Substitutions in a minibinder against a bacterial MIP18 family-like domain-containing protein

The starting design was a 66-residue minibinder that laid two helices against a largely loop-built surface of its target, a bacterial MIP18 family-like domain-containing protein. All structures and binding changes described here came from computation, not from experiment.

Target sequence: METCLREEHCLEVLKTCYDPELPVNIVDLGLIYACRLTKRPEGGHEVLVQMTLTAPGCPMSDQLKREVEEKLMDLSGVHRARVELVFDPPWDTSRMTEAARLQLGLM

Starting design: PSLRQILRLINLIERIADRIIMYMRMGDDEANREVIRRKLAFLLELIRTLRRKLREYRRERRRRRR

Predicted starting complex, target first:
Amino acid sequence: METCLREEHCLEVLKTCYDPELPVNIVDLGLIYACRLTKRPEGGHEVLVQMTLTAPGCPMSDQLKREVEEKLMDLSGVHRARVELVFDPPWDTSRMTEAARLQLGLM
Amino acid sequence: PSLRQILRLINLIERIADRIIMYMRMGDDEANREVIRRKLAFLLELIRTLRRKLREYRRERRRRRR
């Protein structure tokens, strides 16, 4: 793989992660508020993802957070991956992409 | 629309309804009430979509019999 890790590579990984309540990937649901890459002086990258949940207070939030962190760590060039759960602004259905709405049968 | 799509919508409706019940049992504060309101709005959207899909399904079946 290449040594030039970009945000697009992280987003592709995030699209493989699914919300535990809605059968749609977390990117198309609009759950990702920020994805930031920081190149380390020692080499590799640190990835910070700020994301929310469709159901705040759900007991499965730690499970999804860990899944995302683990999958991002599998990318070549990622030294550390952190997911920060954020709940302001709250998620609502208007954040879904057209693809998400199609997958749920809403269109 | 396929019968599979219709069944998927029904399963989703049930899942969202179960989540609403869960939040109702967790306590009565503004954060829980707001989540419940948003999920109720979404549930209604799903039900309206389901009604539309069922009408389309019935029309397609009538056409195919002709």

On binder helix 1, Leu12 rested against target Leu22 and Leu104, Arg15 and Arg19 engaged target Glu21, and Tyr23 hydrogen-bonded to the backbone of target Ala55 and Pro56. On helix 2, Val35 and Arg38 lay against target Pro56 and Pro90, respectively, and Phe42 met target Leu22, Thr93 and Leu106. Binder Lys39 and Glu45 formed salt bridges with target Glu21 and Arg101, respectively. Each variant was built on and compared with the baseline, the best design up to that point.

1. Glu45Asp was predicted to weaken binding, and the baseline was kept. On helix 2, Glu45 had paired with target Arg101 while lying against target Leu106. Aspartate retains the charge but is one methylene shorter, so it may have lacked the reach. The variant could not be placed reliably on the target, leaving this explanation tentative.

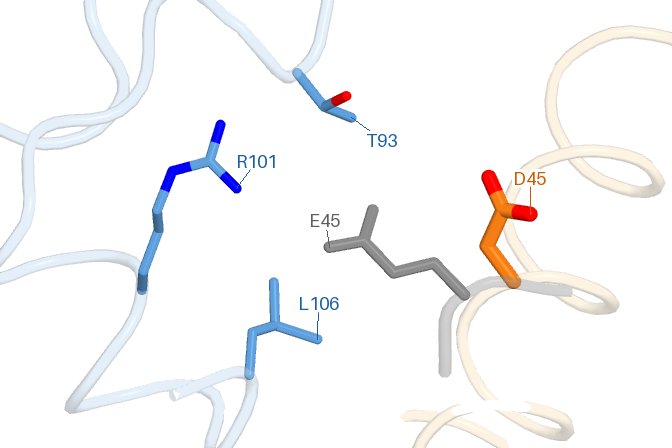
Glu45Asp beside target Thr93, Arg101 and Leu106, with the old side chain gray, the new one orange and target residues blue, as in all close-ups. Here and below, any dashes link polar atoms that lie close in one sampled model; some don't hold up in repeat predictions, and the text doesn't count them.

2. Thr49Val left predicted binding essentially unchanged and was not adopted. Thr49 on helix 2 had only grazed target Gly105 and Leu106, whereas the similarly shaped but nonpolar valine settled against Leu106. Binder Phe42 lost its own contact with that leucine, and binder Arg15 its packing with target Glu21, which may have offset the gain.

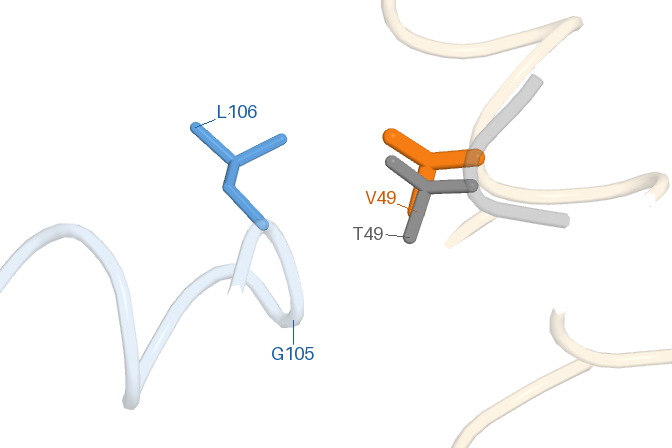
Thr49Val with target Gly105 and Leu106.

3. Leu12Lys was computed to be strongly unfavorable and was discarded. The helix 1 leucine had sat against target Leu22 and Leu104, and no dependable binding arrangement emerged for the lysine variant. A long, charged side chain was probably costly to accommodate between these nonpolar residues.

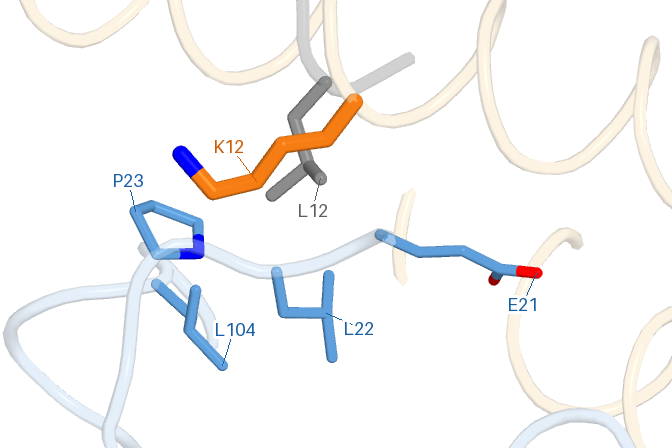
Leu12Lys with target Glu21, Leu22, Pro23 and Leu104.

4. Val35Ser/Arg38Gln was predicted to strengthen binding and became the baseline. On helix 2, Ser35 traded valine's contact with target Pro56 for one with Ala55 and a hydrogen bond to the Gly57 backbone. Gln38 gave up arginine's packing against target Pro90 and only skimmed the nearby loops. Binder Tyr23 also changed partners, releasing the backbone of target Ala55 and Pro56, hydrogen-bonding to Glu21 and lying against Gly57 and Cys58. Smaller polar side chains may have suited this loop's exposed backbone, although the two substitutions could not be credited separately.

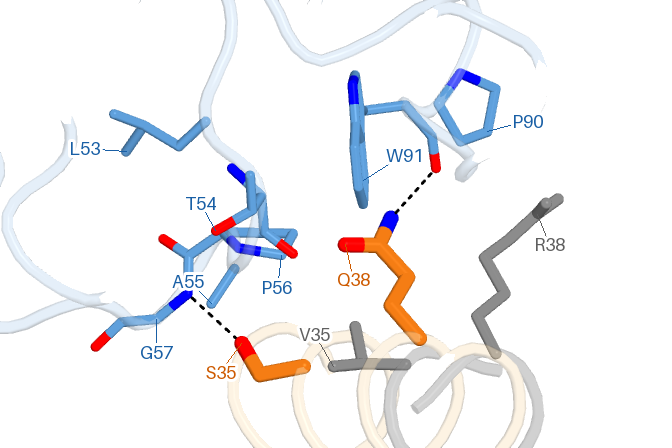
Val35Ser/Arg38Gln with target Leu53 through Gly57, Pro90 and Trp91.

5. Asn32Ser/Lys39Asn was predicted to weaken binding substantially and was not retained. On helix 2, position 32 went from a marginal contact with target Gly57 to no persistent one. Asn39 hydrogen-bonded to the backbone of target Thr54 but could not replace lysine's salt bridge with Glu21. Binder Tyr23 lost its bond to Glu21 too, and new bonds from binder Arg19 to target Thr54 evidently did not compensate. Disruption around the glutamate was the likeliest cause, though neither substitution was tested alone.

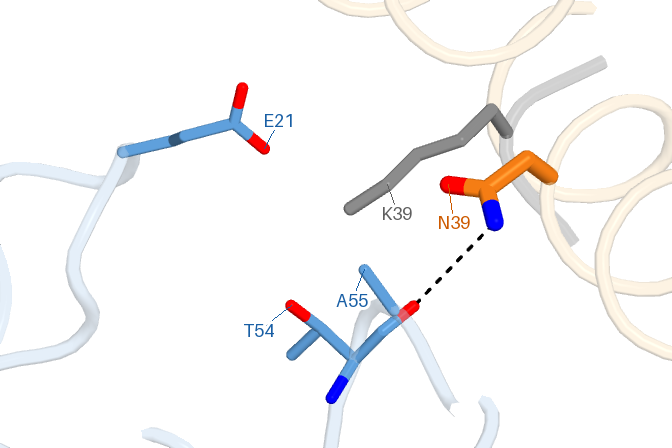
Lys39Asn with target Glu21, Thr54 and Ala55.

6. Ala31Gly was computed to be unfavorable, so alanine stayed. Its methyl group on helix 2 had rested on the ring of target Pro56, whereas glycine only brushed Pro56 and Gly57. Farther away, binder Leu9 lost contact with target Gly105. The cost plausibly reflected both the missing methyl group and glycine's tendency to loosen a helix.

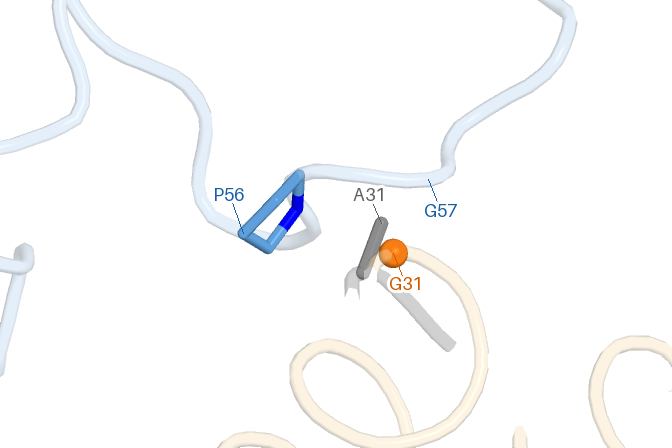
Ala31Gly with target Pro56 and Gly57.

7. With Arg15Asn, binding was predicted to weaken, and the baseline stood. By this stage Arg15 on helix 1 made only glancing contact with target Glu21 and Pro23, and asparagine likewise only grazed Glu21. A hydrogen bond from binder Arg52 to the target Leu106 backbone also disappeared. The local contacts did little to explain the result, though asparagine is a comparatively poor helix former.

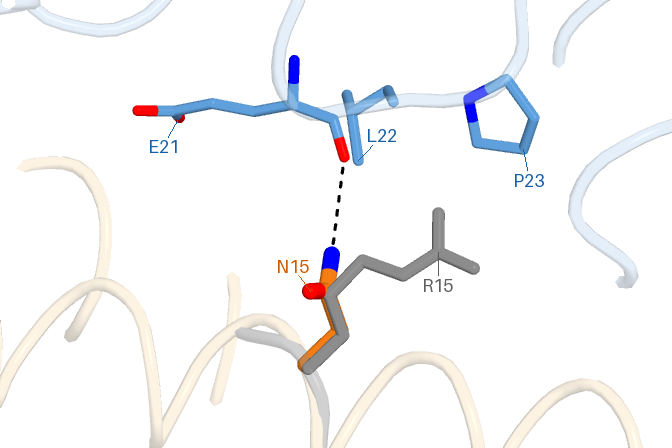
Arg15Asn with target Glu21, Leu22 and Pro23.

8. Gln38Ser was computed to be favorable and was carried forward. Glutamine had hovered near target Leu53 through Pro56, Pro90 and Trp91 without engaging any firmly. Serine formed a hydrogen bond to the backbone of target Thr54, suggesting that a short hydroxyl side chain fitted the space between helix 2 and this loop better. The bond from binder Arg52 to target Leu106 was lost here too, so it appeared dispensable.

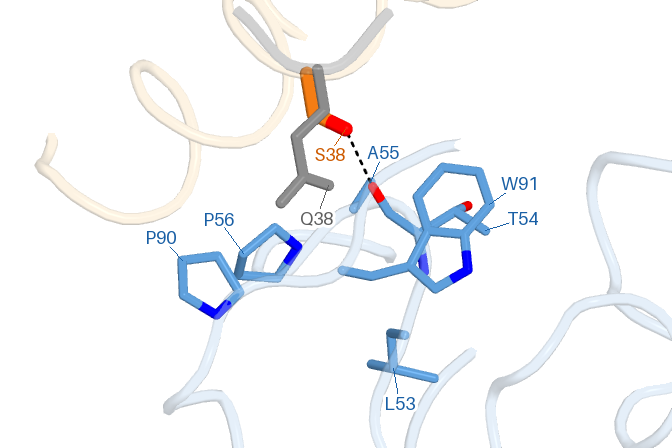
Gln38Ser with target Leu53 through Pro56, Pro90 and Trp91.

9. Lys53Asn was computed to be about neutral, and lysine was kept. Lys53 on helix 2 had hydrogen-bonded to the backbone of Met107, the last target residue, while the shorter asparagine merely approached target Gly105. A bond at the edge of the interface, where water competes readily, probably contributed little.

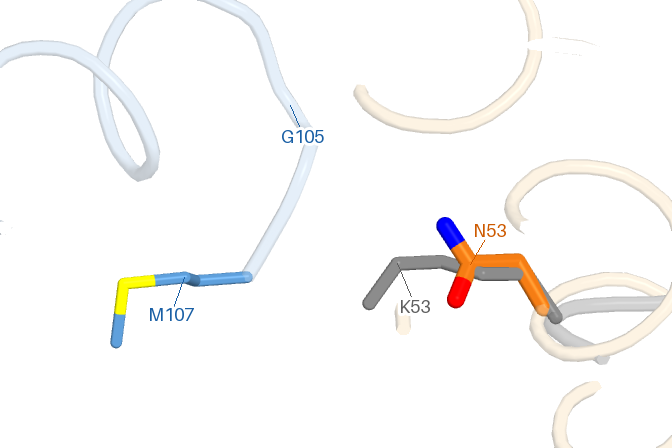
Lys53Asn with target Gly105 and Met107.

10. Glu34Gln made no appreciable difference to predicted binding and was set aside. Both side chains lay against target Pro56 from helix 2, although binder Tyr23 lost contact with target Pro59 in the variant. The proline contact seemed to depend on the shape the two residues share more than on charge.

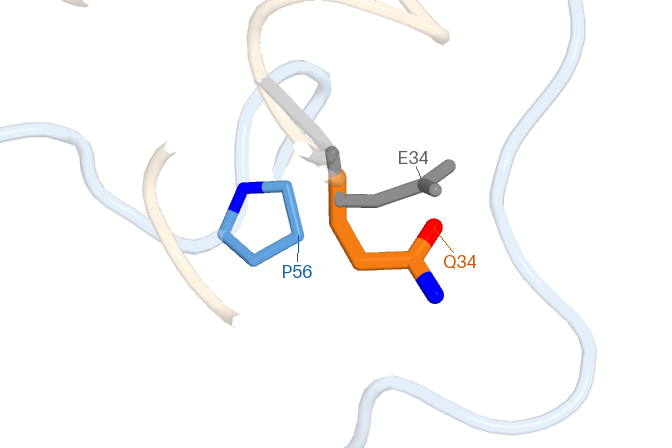
Glu34Gln with target Pro56.

11. Phe42Glu was predicted to weaken binding sharply and was rejected. The phenyl ring on helix 2 had rested against target Leu22 and Thr93, in a mostly nonpolar patch bordered by Met96, Leu104 and Leu106. The variant's position on the target was uncertain, so its contacts could not be assigned. Burying a carboxylate there would probably strip it of water without supplying a charged partner.

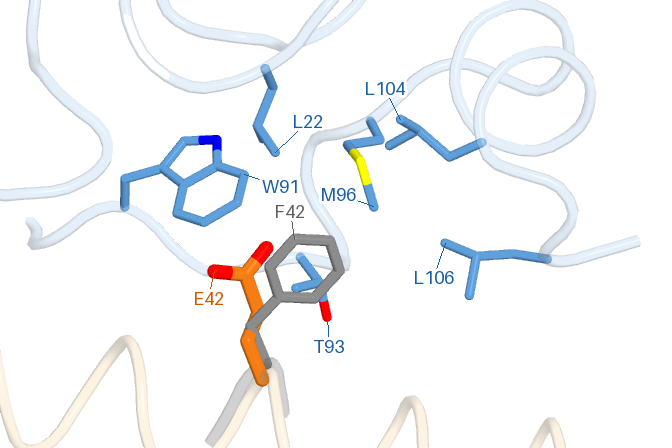
Phe42Glu, overlaid on the baseline's bound position, with target Leu22, Trp91, Thr93, Met96, Leu104 and Leu106.

12. For Leu12Ser/Met26Arg, predicted binding was much the same, and neither helix 1 substitution was adopted. Ser12 replaced leucine's packing against target Leu104 with a hydrogen bond to its backbone, and Arg26 lay against target Pro59 as methionine had. Binder Gln5 gained backbone bonds to target Gly105 and Met107, while binder Lys53 lost its bond to Met107. Position 12 thus accepted a small polar residue in this combination, suggesting that lysine's charge or length had been the difficulty in variant 3.

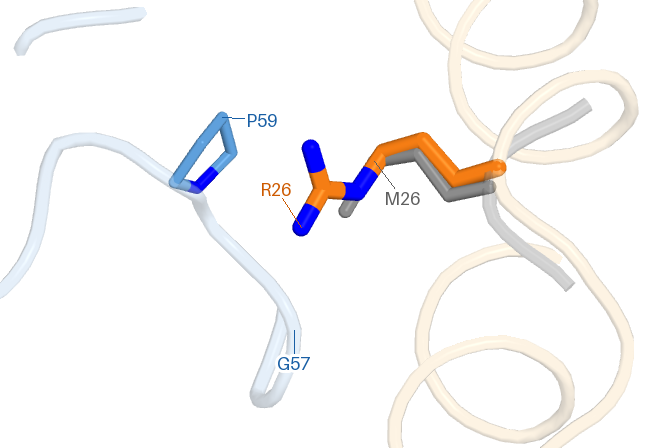
Met26Arg with target Gly57 and Pro59.

13. Arg8Gly/Ser35Pro was computed to be highly unfavorable and was dropped. Arg8 on helix 1 had been only loosely near target Leu102 and Gln103, but Ser35 had contacted target Ala55 and bonded to the Gly57 backbone. Neither replacement maintained contact with the target, and binder Tyr23 lost its bond to target Glu21. Proline lacks the hydroxyl and can distort a helix, making it the more likely cause, although glycine may also have destabilized helix 1.

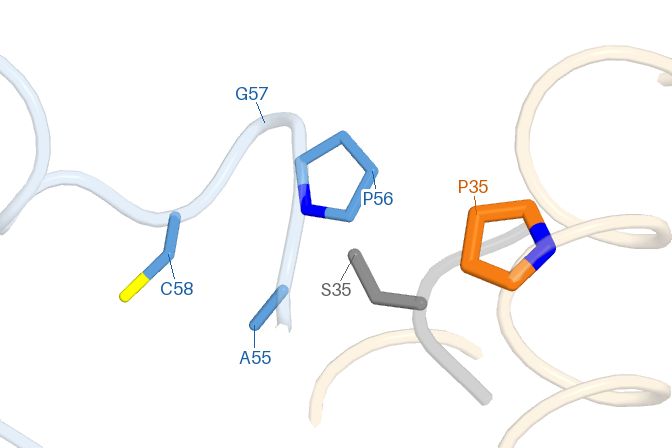
Ser35Pro with target Ala55, Pro56, Gly57 and Cys58.

14. Tyr23Leu brought a large predicted weakening of binding, and tyrosine remained. From helix 1, it had hydrogen-bonded to target Glu21 while spreading across Ala55, Gly57, Cys58 and Pro59. The variant yielded no trustworthy bound arrangement. Leucine offers neither a hydroxyl nor a broad, flat ring, so it presumably could not link these two target loops.

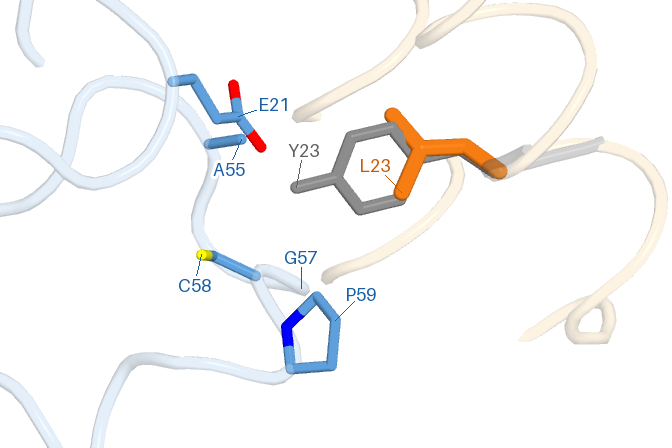
Tyr23Leu, overlaid on the baseline's bound position, with target Glu21, Ala55, Gly57, Cys58 and Pro59.

15. Leu9Thr/Arg15His was computed to have little net effect, leaving the baseline in place. On helix 1, Thr9 largely gave up leucine's contact with target Gly105. His15 hydrogen-bonded to the backbone of target Glu21, which arginine had only skirted, and binder Phe42 regained contact with target Leu106. A loss at position 9 may have cancelled a gain at 15, or both effects may have been small.

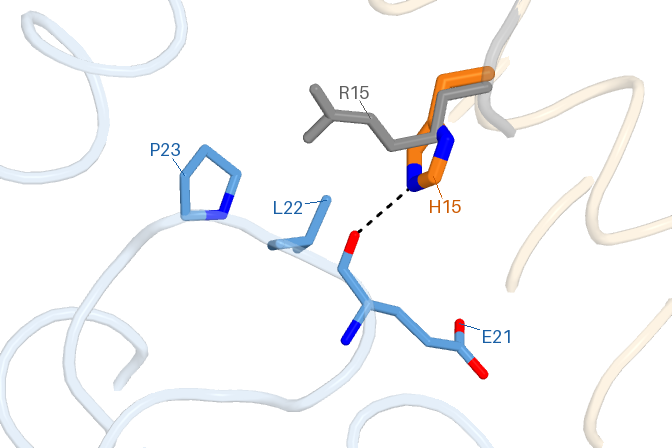
Arg15His with target Glu21, Leu22 and Pro23.

16. Arg15His/Phe42Leu was predicted to strengthen binding and became the new baseline. His15 again bonded to the backbone of target Glu21, this time with binder Leu9 intact. Leu42 preserved phenylalanine's contacts with target Leu22 and Thr93, while binder Tyr23 lost contact with target Pro59. Together with variant 11, this suggested that position 42 needed a nonpolar side chain but not an aromatic one. Which substitution supplied the gain was unresolved.

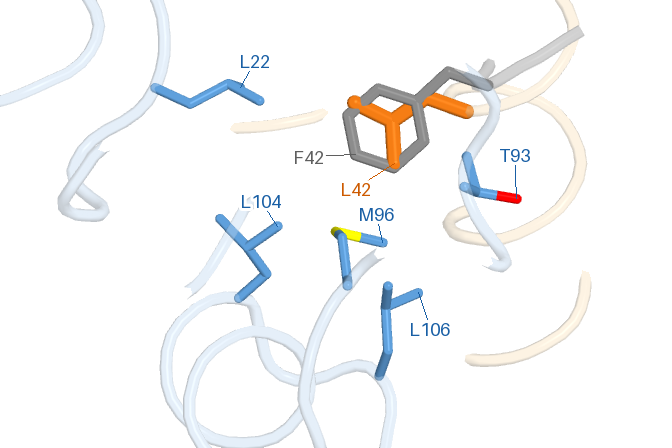
Phe42Leu with target Leu22, Thr93, Met96, Leu104 and Leu106.

17. Glu45Ala was computed to be unfavorable and was not kept. Glutamate had lain against and hydrogen-bonded to target Thr93 while forming its salt bridge with Arg101. Alanine made only a faint contact with target Leu106. Since aspartate had also fared worse, this site appeared to need both the carboxylate and the length to deliver it.

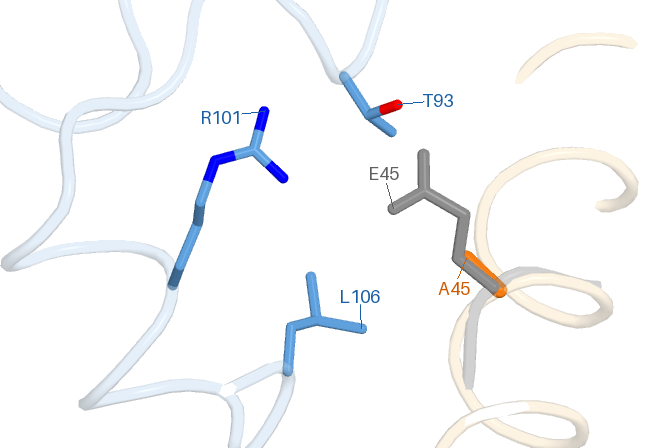
Glu45Ala with target Thr93, Arg101 and Leu106.

The best design overall was variant 16, which differed from the start by Arg15His/Val35Ser/Arg38Ser/Phe42Leu. It was predicted to bind far more strongly than the starting design, and its interface was modelled with confidence.

Final design: PSLRQILRLINLIEHIADRIIMYMRMGDDEANRESIRSKLALLLELIRTLRRKLREYRRERRRRRR

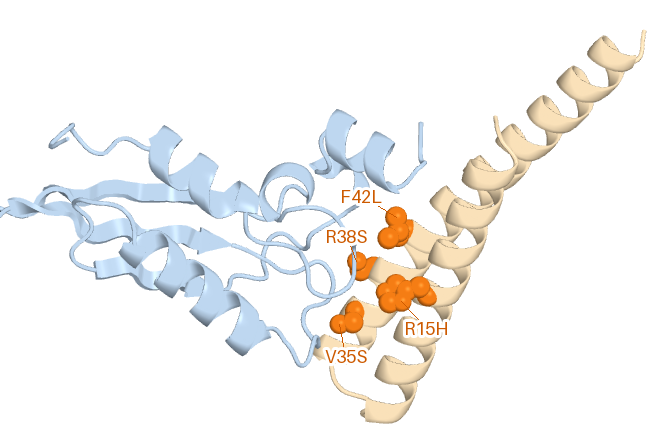
The whole final complex, with the target pale blue, the binder pale orange and side chains that differ from the start as orange spheres.

The predictions favored a binder that surrounded target Glu21, with salt bridges from Arg19 and Lys39, a hydrogen bond from Tyr23 and a backbone bond from His15. Along the target loop from Thr54 to Pro59, they favored the aromatic ring of binder Tyr23, the methyl group of Ala31 and small hydroxyl side chains at 35 and 38, with the clearest evidence for serine at 38. Target Leu22 and Thr93 were best met by a nonpolar residue at binder position 42, and target Arg101 by glutamate at 45. Binder positions 34, 49 and 53 tolerated the replacements tried.

The predictions argued against lysine at binder position 12, glutamate at 42, asparagine at 15, leucine at 23, glycine at 31 and shorter side chains at 45. On the evidence of paired substitutions only, they also disfavored removing the charge at 39 or placing proline at 35.